Biochemist: The target is an archaeal TrmB N-terminal domain-containing transcription regulator: MVSMEQVENDMARELMVSMDVIKVYMLLIRKGMLNAREIADELKIDISKVNDALSNLLRDGACIEINGRYEALNPRFAVTNMYRMLCLRMNREVKRNERIDGIASILEKVYDDARR

The starting binder is an antibody Fv: VH: QVQLVQSGGEVKKPGASVKVSCKASGYIFDYHARSWVRQAPGQGLEWMGWIAREEGKTNYEQKFQGRVTMTTDTSTGTAYMELRSLTSDDTAVYYCARSLARGIFFPGSGTLLVWGQGTTVTVSS VL: DIQLTQSPDSLAVSLGERATINCKSSQSLYDEENEVSLLAWYQQKPGQPPKLLIYWLSQRLSGVPDRFSGSGSGTDFTLTISSLQAEDVAVYYCQQSGNELATFGGGTKVDIK

In silico complex, binder last:
Amino acid sequence: MVSMEQVENDMARELMVSMDVIKVYMLLIRKGMLNAREIADELKIDISKVNDALSNLLRDGACIEINGRYEALNPRFAVTNMYRMLCLRMNREVKRNERIDGIASILEKVYDDARR
Amino acid sequence: QVQLVQSGGEVKKPGASVKVSCKASGYIFDYHARSWVRQAPGQGLEWMGWIAREEGKTNYEQKFQGRVTMTTDTSTGTAYMELRSLTSDDTAVYYCARSLARGIFFPGSGTLLVWGQGTTVTVSS
Amino acid sequence: DIQLTQSPDSLAVSLGERATINCKSSQSLYDEENEVSLLAWYQQKPGQPPKLLIYWLSQRLSGVPDRFSGSGSGTDFTLTISSLQAEDVAVYYCQQSGNELATFGGGTKVDIK
């Protein structure tokens, strides 16, 4: 059994993104739709870092914006989308990645539990 | 607040062209494709095509190939749809919409999350 | 060319009762790579643009009441409203939402009986 902290560290490593990106994404899957100020207050980080993280998540198709608020896409798709975008940026062939699939599966359960 | 604001309604004669604008406002991060959907009076939704903002790629429904041109102005966040050689069958409300996910690289990129208010185009002789 | 056929064209349901809307595709909408069906459901009220309810078969958008659910497989899809409310009176559209093309169903008008 791996801890959620290990999953988050693995996710940051495999996707080559900052821990701020992971923290914002994890907050959104747990809490649902939030605006940037609410995210900054909850995570106790500067709003500029939140906006940078949101920019990364939006660019990679991991969250959506509705009326100034942000909602995480289901990890089954969001984590896969982030991986595809990484492959494209690195000029790599997009293939199934068992570690990414495993992370996505674990996070989908967190996402589903938060929504019942 | 994120909105798609479309240009006002237009009355056109057969054979004319119409160009509808769709401006995104309140967006901090606009990486998403713009789609155009029309709805004739009392009818269902008809997808016309989309334009990917970053790649500039367009994809038009076959029915509109050769009559439609979709463009973007990234400096203003505005998308345009021009429909040429109008007939009375083109009388409809024209919607622009923003896709759920970025670009053509993601499954379900045709899913339309944010919709403009619609632009009524009336073609009468 | 993917065709979507909705049934019924119109439906009258008593308040609080279940409404069931069907959508059938001429081709499978199942995306093997992502293990999901690329189908969406929209609600449209008179004088308004359509509103996305459900994407990727069963993913309900935040703010959409949980009485709305999507299900199905391959070519046969269903939108269910478990307990119809007055505000649910609308036309409902399914949409094939693939990467390159999109197709809407013909719509199903839902009214209160």

How does it sit?

Structural biologist: Every structure and binding effect here is a prediction, not a measurement. Binder residues carry HC or LC, for heavy or light chain, numbered sequentially along each; the rest are the target's. HC CDR-H1 meets the helix bearing Ser55, Leu58 and Arg59, while CDR-H3 covers strand residues Ile64 and Ile66. LC CDR-L1 and CDR-L2 flank Phe77, with polar contacts to Arg84, Asn74 and Glu71.

Biochemist: That design is our template, which each round modifies. First comes HC F106I + LC N34S. HC Phe106, in CDR-H3, rests on Gly61, and LC Asn34, in CDR-L1, hydrogen-bonds to Arg84. Is this a predicted upgrade or downgrade?

Structural biologist: Neither; a sideways move, so the template stays. HC Ile106 only grazes Asn81, and LC Ser34 grazes Phe77. Apparently neither original contact is essential.

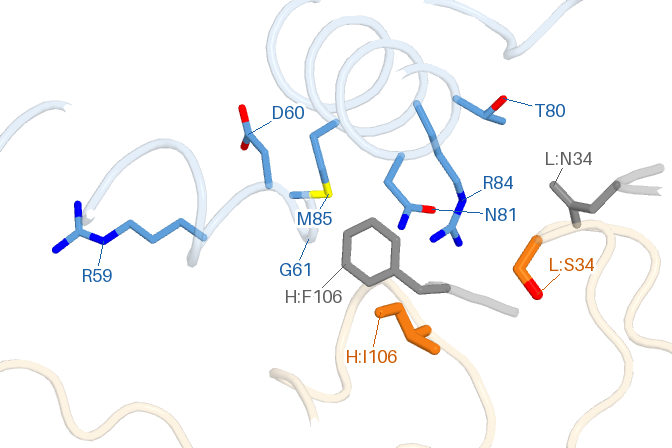
HC F106I + LC N34S near Gly61, Asn81 and Arg84, with old side chains gray, new ones orange and target residues blue. In every panel, a dashed line is a polar contact in that particular model; a bond that most other predictions lack is treated as absent in the text.

Biochemist: Next is LC N34Y + LC Q59E. LC Asn34 has that Arg84 bond; LC Gln59, in CDR-L2, touches and hydrogen-bonds to Asn74. Does this improve, impair or maintain predicted binding?

Structural biologist: It likely improves it greatly, and both swaps enter the template. LC Tyr34 lies against Phe77, Thr80 and Asn81, hydrogen-bonding to Asn81. LC Glu59 keeps Asn74 and adds Phe77 packing and a Tyr111 hydrogen bond. HC Arg98 also gains a salt bridge to Glu65. Tyrosine's ring and hydroxyl plausibly suit this partly polar helix face, but the swaps share the credit.

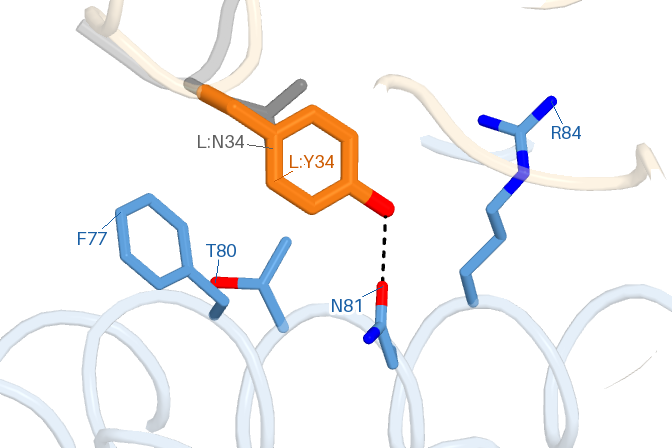
LC N34Y beside Phe77, Thr80, Asn81 and Arg84.

Biochemist: Take LC Y55G + LC S62Y. Framework LC Tyr55 leans on Leu73, and LC Ser62, in CDR-L2, hydrogen-bonds to Glu71. Does the variant lose predicted affinity?

Structural biologist: Yes, it does. LC Gly55 has no lasting contact, and LC Tyr62 touches Met33 and Glu71 without the hydrogen bonds. Uncovering a leucine and losing those bonds could both cost something.

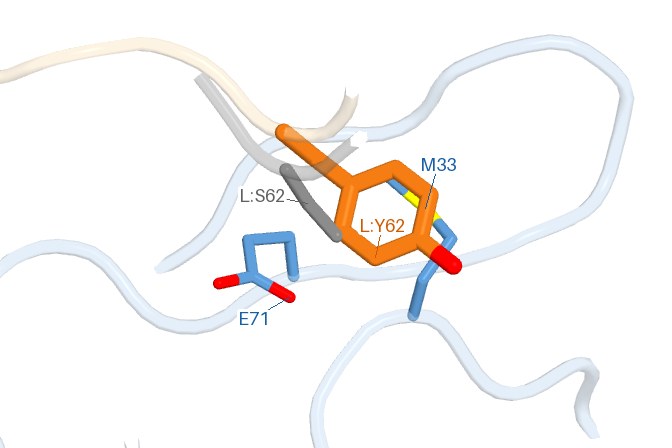
LC S62Y beside Met33 and Glu71.

Biochemist: In HC F29W + LC V36N, HC Phe29 of CDR-H1 starts against Ser55 and Leu58, and LC Val36 of CDR-L1 against Phe77. Is modelled binding compromised?

Structural biologist: No, it roughly matches the template, which stays. LC Asn36 still touches Phe77, while HC Trp29 loses steady contact and HC Arg102 loses its bond to the Arg59 backbone. The HC Phe29 packing seems dispensable.

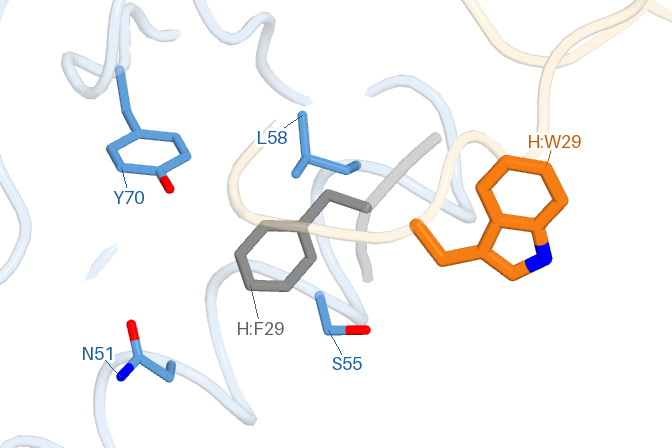
HC F29W near Asn51, Ser55, Leu58 and Tyr70.

Biochemist: HC F29Y + HC F106P changes that same ring and HC Phe106, now on Gly61 and Asn81. A colleague expects weaker binding. Do the predictions agree?

Structural biologist: Yes, they do. Neither new residue holds a contact, HC Tyr31 and HC Arg102 stop packing on Arg59, and HC Phe105 loses a backbone bond to Arg84. Both positions tolerated other swaps, so I suspect proline's constrained backbone reshapes CDR-H3, though it isn't tested alone.

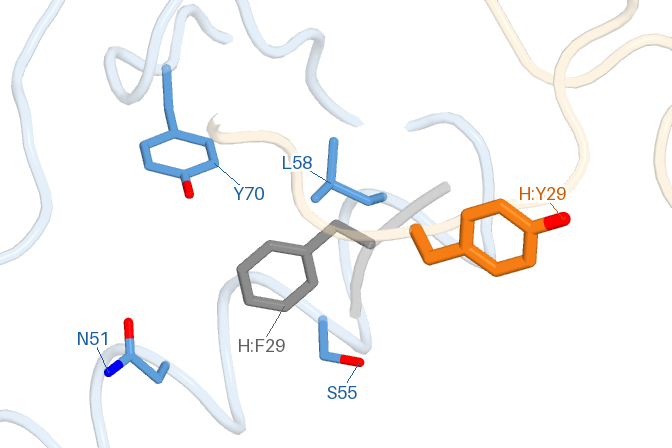
HC F29Y near Asn51, Ser55, Leu58 and Tyr70.

Biochemist: Consider LC Y34R + LC E59D. LC Tyr34 spans Phe77, Thr80 and Asn81; LC Glu59 reaches Asn74, Phe77 and Tyr111. A predicted upgrade or downgrade?

Structural biologist: A downgrade. LC Arg34 retains Phe77 and the Asn81 hydrogen bond but packs less broadly. LC Asp59, one carbon shorter, reaches only Asn74. Reduced coverage around Phe77 may explain it.

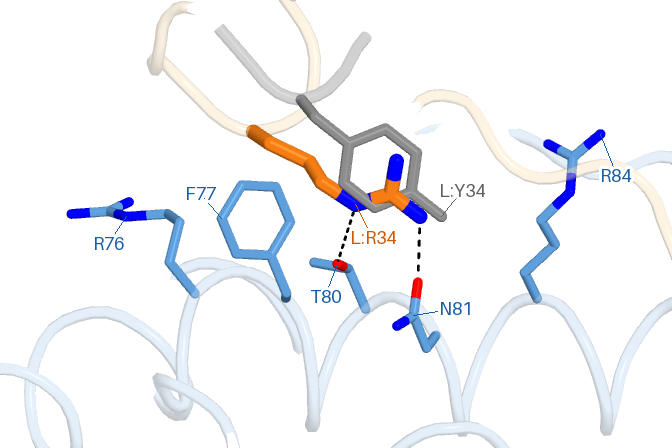
LC Y34R among Arg76, Phe77, Thr80, Asn81 and Arg84.

Biochemist: HC R98Q + HC L100H alters CDR-H3, where HC Arg98 binds Glu65 by salt bridge and backbone bond, and HC Leu100 touches Ile64. What's your estimate?

Structural biologist: It likely impairs binding. HC Gln98 loses Glu65, and HC His100 trades Ile64 for a bond to the Leu58 backbone. HC Leu113 also leaves Ile66. One hydrogen bond probably cannot replace a charge pair and hydrophobic packing.

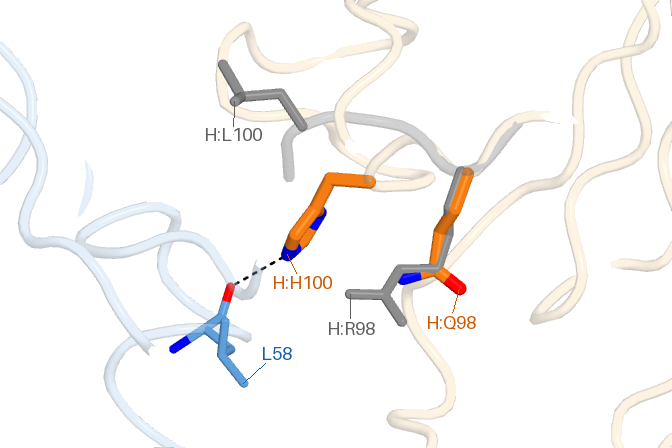
HC R98Q + HC L100H near Leu58, with the old binder laid onto the new pose.

Biochemist: HC R98L + HC L113N changes the Glu65 partner again, along with HC Leu113, which covers Ile64 and Ile66 from CDR-H3. Is predicted affinity lost?

Structural biologist: Yes, a great deal. The complex has no reliable placement, so I can't describe new contacts. Leucine cannot pair with Glu65, and asparagine is a poor partner for two isoleucines; either may contribute.

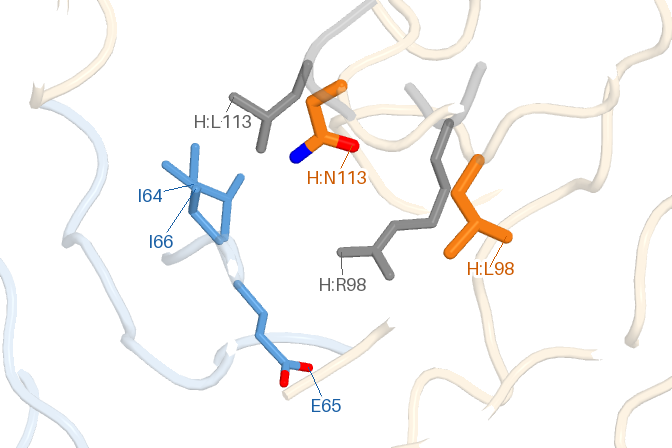
HC R98L + HC L113N near Ile64, Glu65 and Ile66.

Biochemist: Now HC I28F + HC Y31L, in CDR-H1. HC Ile28 has no steady contact, and HC Tyr31 lies on Arg59. Does this compromise computed binding?

Structural biologist: No, it's an improvement, and both swaps join the template. HC Phe28 nestles among Asn51, Leu54, Ser55, Leu58 and Tyr70. HC Leu31 meets Leu58, and HC Tyr27 gains Asn51. Covering this largely hydrophobic patch probably outweighs LC Glu59 losing Asn74.

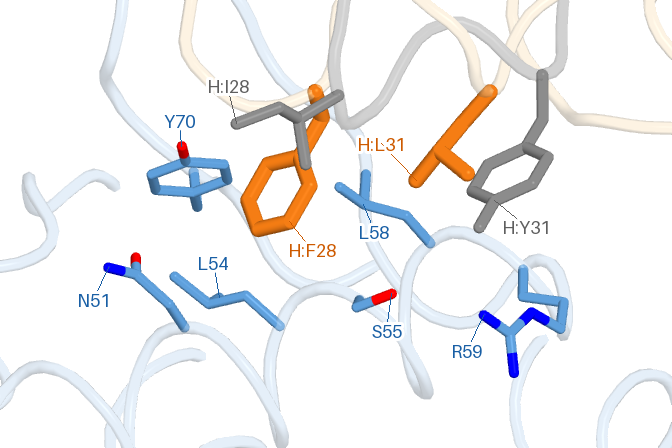
HC I28F + HC Y31L beside Asn51, Leu54, Ser55, Leu58, Arg59 and Tyr70.

Biochemist: With LC E35Y + LC E59T, we replace LC Glu35, which bonds to Arg76 through backbone and salt-bridges Arg96, and LC Glu59, now on Phe77. Is my colleague right to expect poorer binding?

Structural biologist: Yes, according to the prediction. LC Tyr35 touches and hydrogen-bonds to Arg96 but cannot balance its charge. LC Thr59 merely brushes Asn74 and Tyr111. Lost charge and shorter reach are both plausible causes.

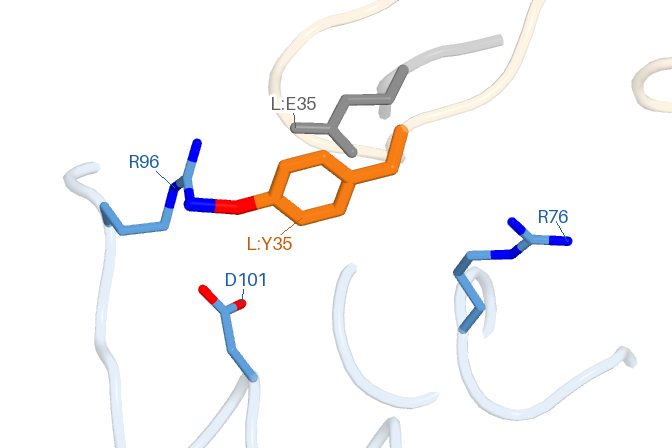
LC E35Y near Arg76, Arg96 and Asp101.

Biochemist: Then HC R53L + LC Y34W. HC Arg53, in CDR-H2, has no stable partner; LC Tyr34 packs along the Phe77 helix and bonds to Asn81. An expected upgrade or downgrade?

Structural biologist: A downgrade. LC Trp34 preserves the packing but loses the hydrogen bond, and HC Leu53 stays out of contact. That suggests the tyrosine hydroxyl matters, although LC Glu59 shifts from Phe77 to Asn74 and Tyr111, and HC R53L could act indirectly.

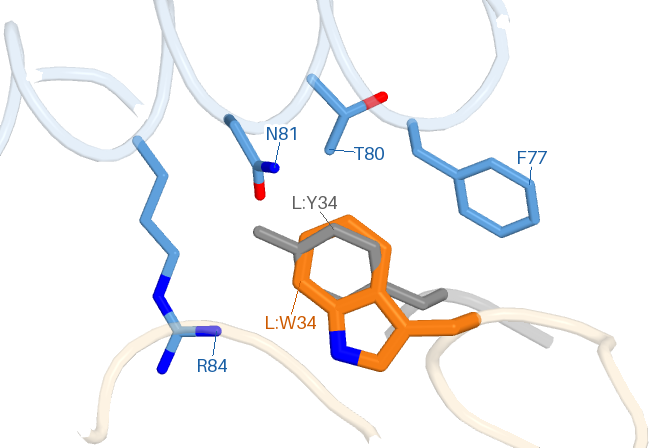
LC Y34W beside Phe77, Thr80, Asn81 and Arg84.

Biochemist: HC L113D + LC Y55H replaces HC Leu113, on Ile64 and Ile66, and LC Tyr55, on Leu73. Is binding likely improved, impaired or maintained?

Structural biologist: Likely impaired, severely, with no trustworthy docked arrangement. Aspartate would put a charge against two isoleucines and near acidic Glu65. Both polar swaps of HC Leu113 accompany this collapse, which implicates that position, though neither comes alone.

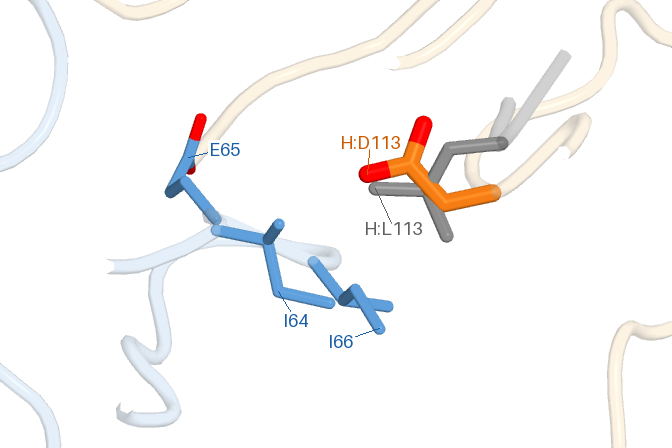
HC L113D near Ile64, Glu65 and Ile66.

Biochemist: How about LC E59Y + LC S62K? LC Glu59 touches Phe77, and LC Ser62 hydrogen-bonds to Glu71. Does predicted affinity fall?

Structural biologist: Yes, it falls. LC Tyr59 meets Asn74 and Phe77 and bonds to Glu108, but LC Trp56 leaves Leu73. LC Lys62 touches Met33 and Glu71 with neither a hydrogen bond nor a salt bridge. As with tyrosine there, length may be a poor substitute for serine's well-placed bond.

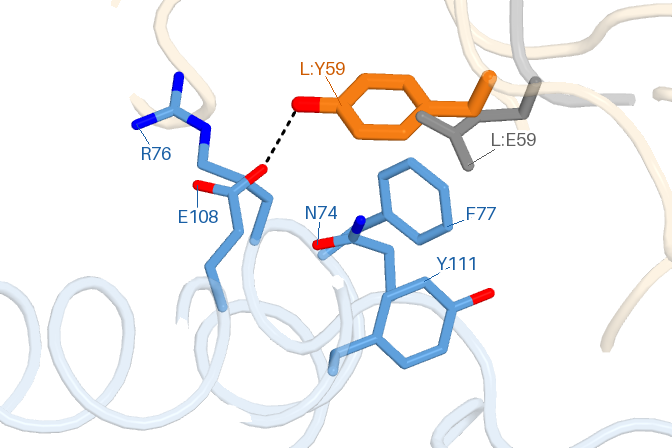
LC E59Y among Asn74, Arg76, Phe77, Glu108 and Tyr111.

Biochemist: HC F28V + LC E59Y repeats that swap by Phe77 and changes HC Phe28, seated between Leu54, Leu58 and Tyr70. Is modelled binding compromised?

Structural biologist: Yes, heavily. HC Val28 makes no lasting contact, and HC Tyr27 loses Asn51. LC Tyr59 packs as before, without the Glu108 bond. The drop exceeds the previous round's, suggesting that valine, like the original isoleucine, cannot fill the ring's place.

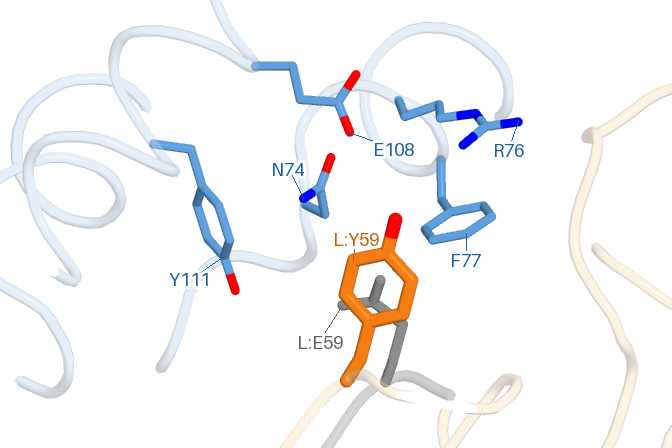
LC E59Y near Asn74, Arg76, Phe77, Glu108 and Tyr111.

Biochemist: For HC R102F + LC E33D, HC Arg102 of CDR-H3 lies against like-charged Arg59, and LC Glu33 of CDR-L1 salt-bridges Arg84. My colleague expects weaker binding. Is that the prediction?

Structural biologist: No, predicted binding is comparable, and the template stays. HC Phe102 still touches Arg59, and LC Asp33 keeps the bridge. HC Arg53 now approaches Arg59, perhaps replacing one repulsion with another.

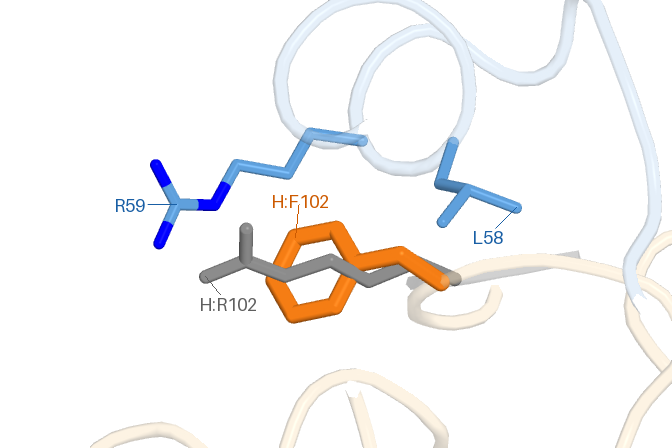
HC R102F beside Leu58 and Arg59.

Biochemist: Take HC A52D + LC V36S. HC Ala52, in CDR-H2, has no steady contact, and LC Val36 touches Phe77. A predicted upgrade or downgrade?

Structural biologist: An upgrade, and both swaps are kept. HC Asp52 makes no steady contact either, and LC Ser36 stays on Phe77, so their own contacts don't explain it. Elsewhere, HC Glu54 salt-bridges Arg59, LC Asp31 salt-bridges Arg84, and HC Pro107 packs against Arg84. The loops may settle differently.

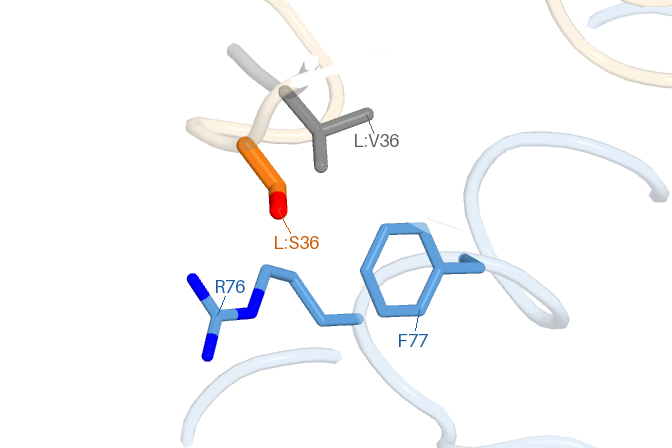
LC V36S beside Arg76 and Phe77.

Biochemist: Which design is best overall?

Structural biologist: That one, with a confidently modelled interface and far better predicted binding than the start. It carries HC I28F + HC Y31L + HC A52D + LC N34Y + LC V36S + LC Q59E: VH: QVQLVQSGGEVKKPGASVKVSCKASGYFFDLHARSWVRQAPGQGLEWMGWIDREEGKTNYEQKFQGRVTMTTDTSTGTAYMELRSLTSDDTAVYYCARSLARGIFFPGSGTLLVWGQGTTVTVSS VL: DIQLTQSPDSLAVSLGERATINCKSSQSLYDEEYESSLLAWYQQKPGQPPKLLIYWLSERLSGVPDRFSGSGSGTDFTLTISSLQAEDVAVYYCQQSGNELATFGGGTKVDIK

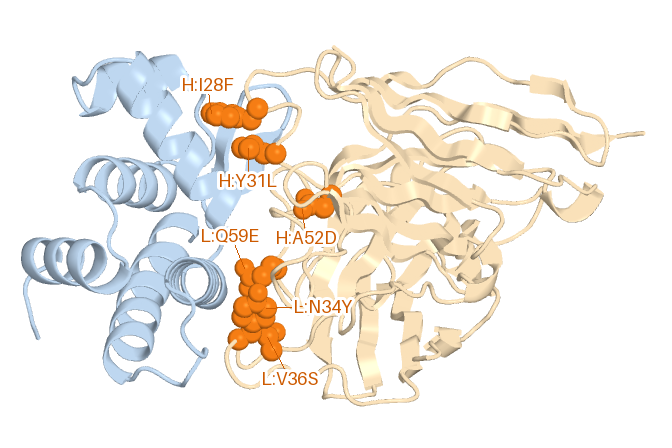
The final complex, target pale blue and binder pale orange, with side chains that differ from the start as orange spheres.

Biochemist: So what does this target want?

Structural biologist: With the caveat that swaps come in pairs, the predictions favor three anchors. HC Phe28 supplies an aromatic ring for the Leu54, Leu58 and Tyr70 patch. HC Leu100 and HC Leu113 give hydrophobic cover to the Ile64 and Ile66 strand, with positive HC Arg98 facing Glu65. LC Tyr34 combines packing near Phe77 with a hydrogen bond to Asn81.

Around these, they favor acids facing Arg59, Arg84 and Arg96, aromatic LC Tyr55 on Leu73, glutamate at LC 59 and small, hydrogen-bonding LC Ser62. HC 29, HC 102 and LC 36 look more forgiving. They disfavor polar residues at HC 113 above all, along with small side chains at HC 28, proline at HC 106, long ones at LC 62, and removing the charge at HC 98 or LC 35.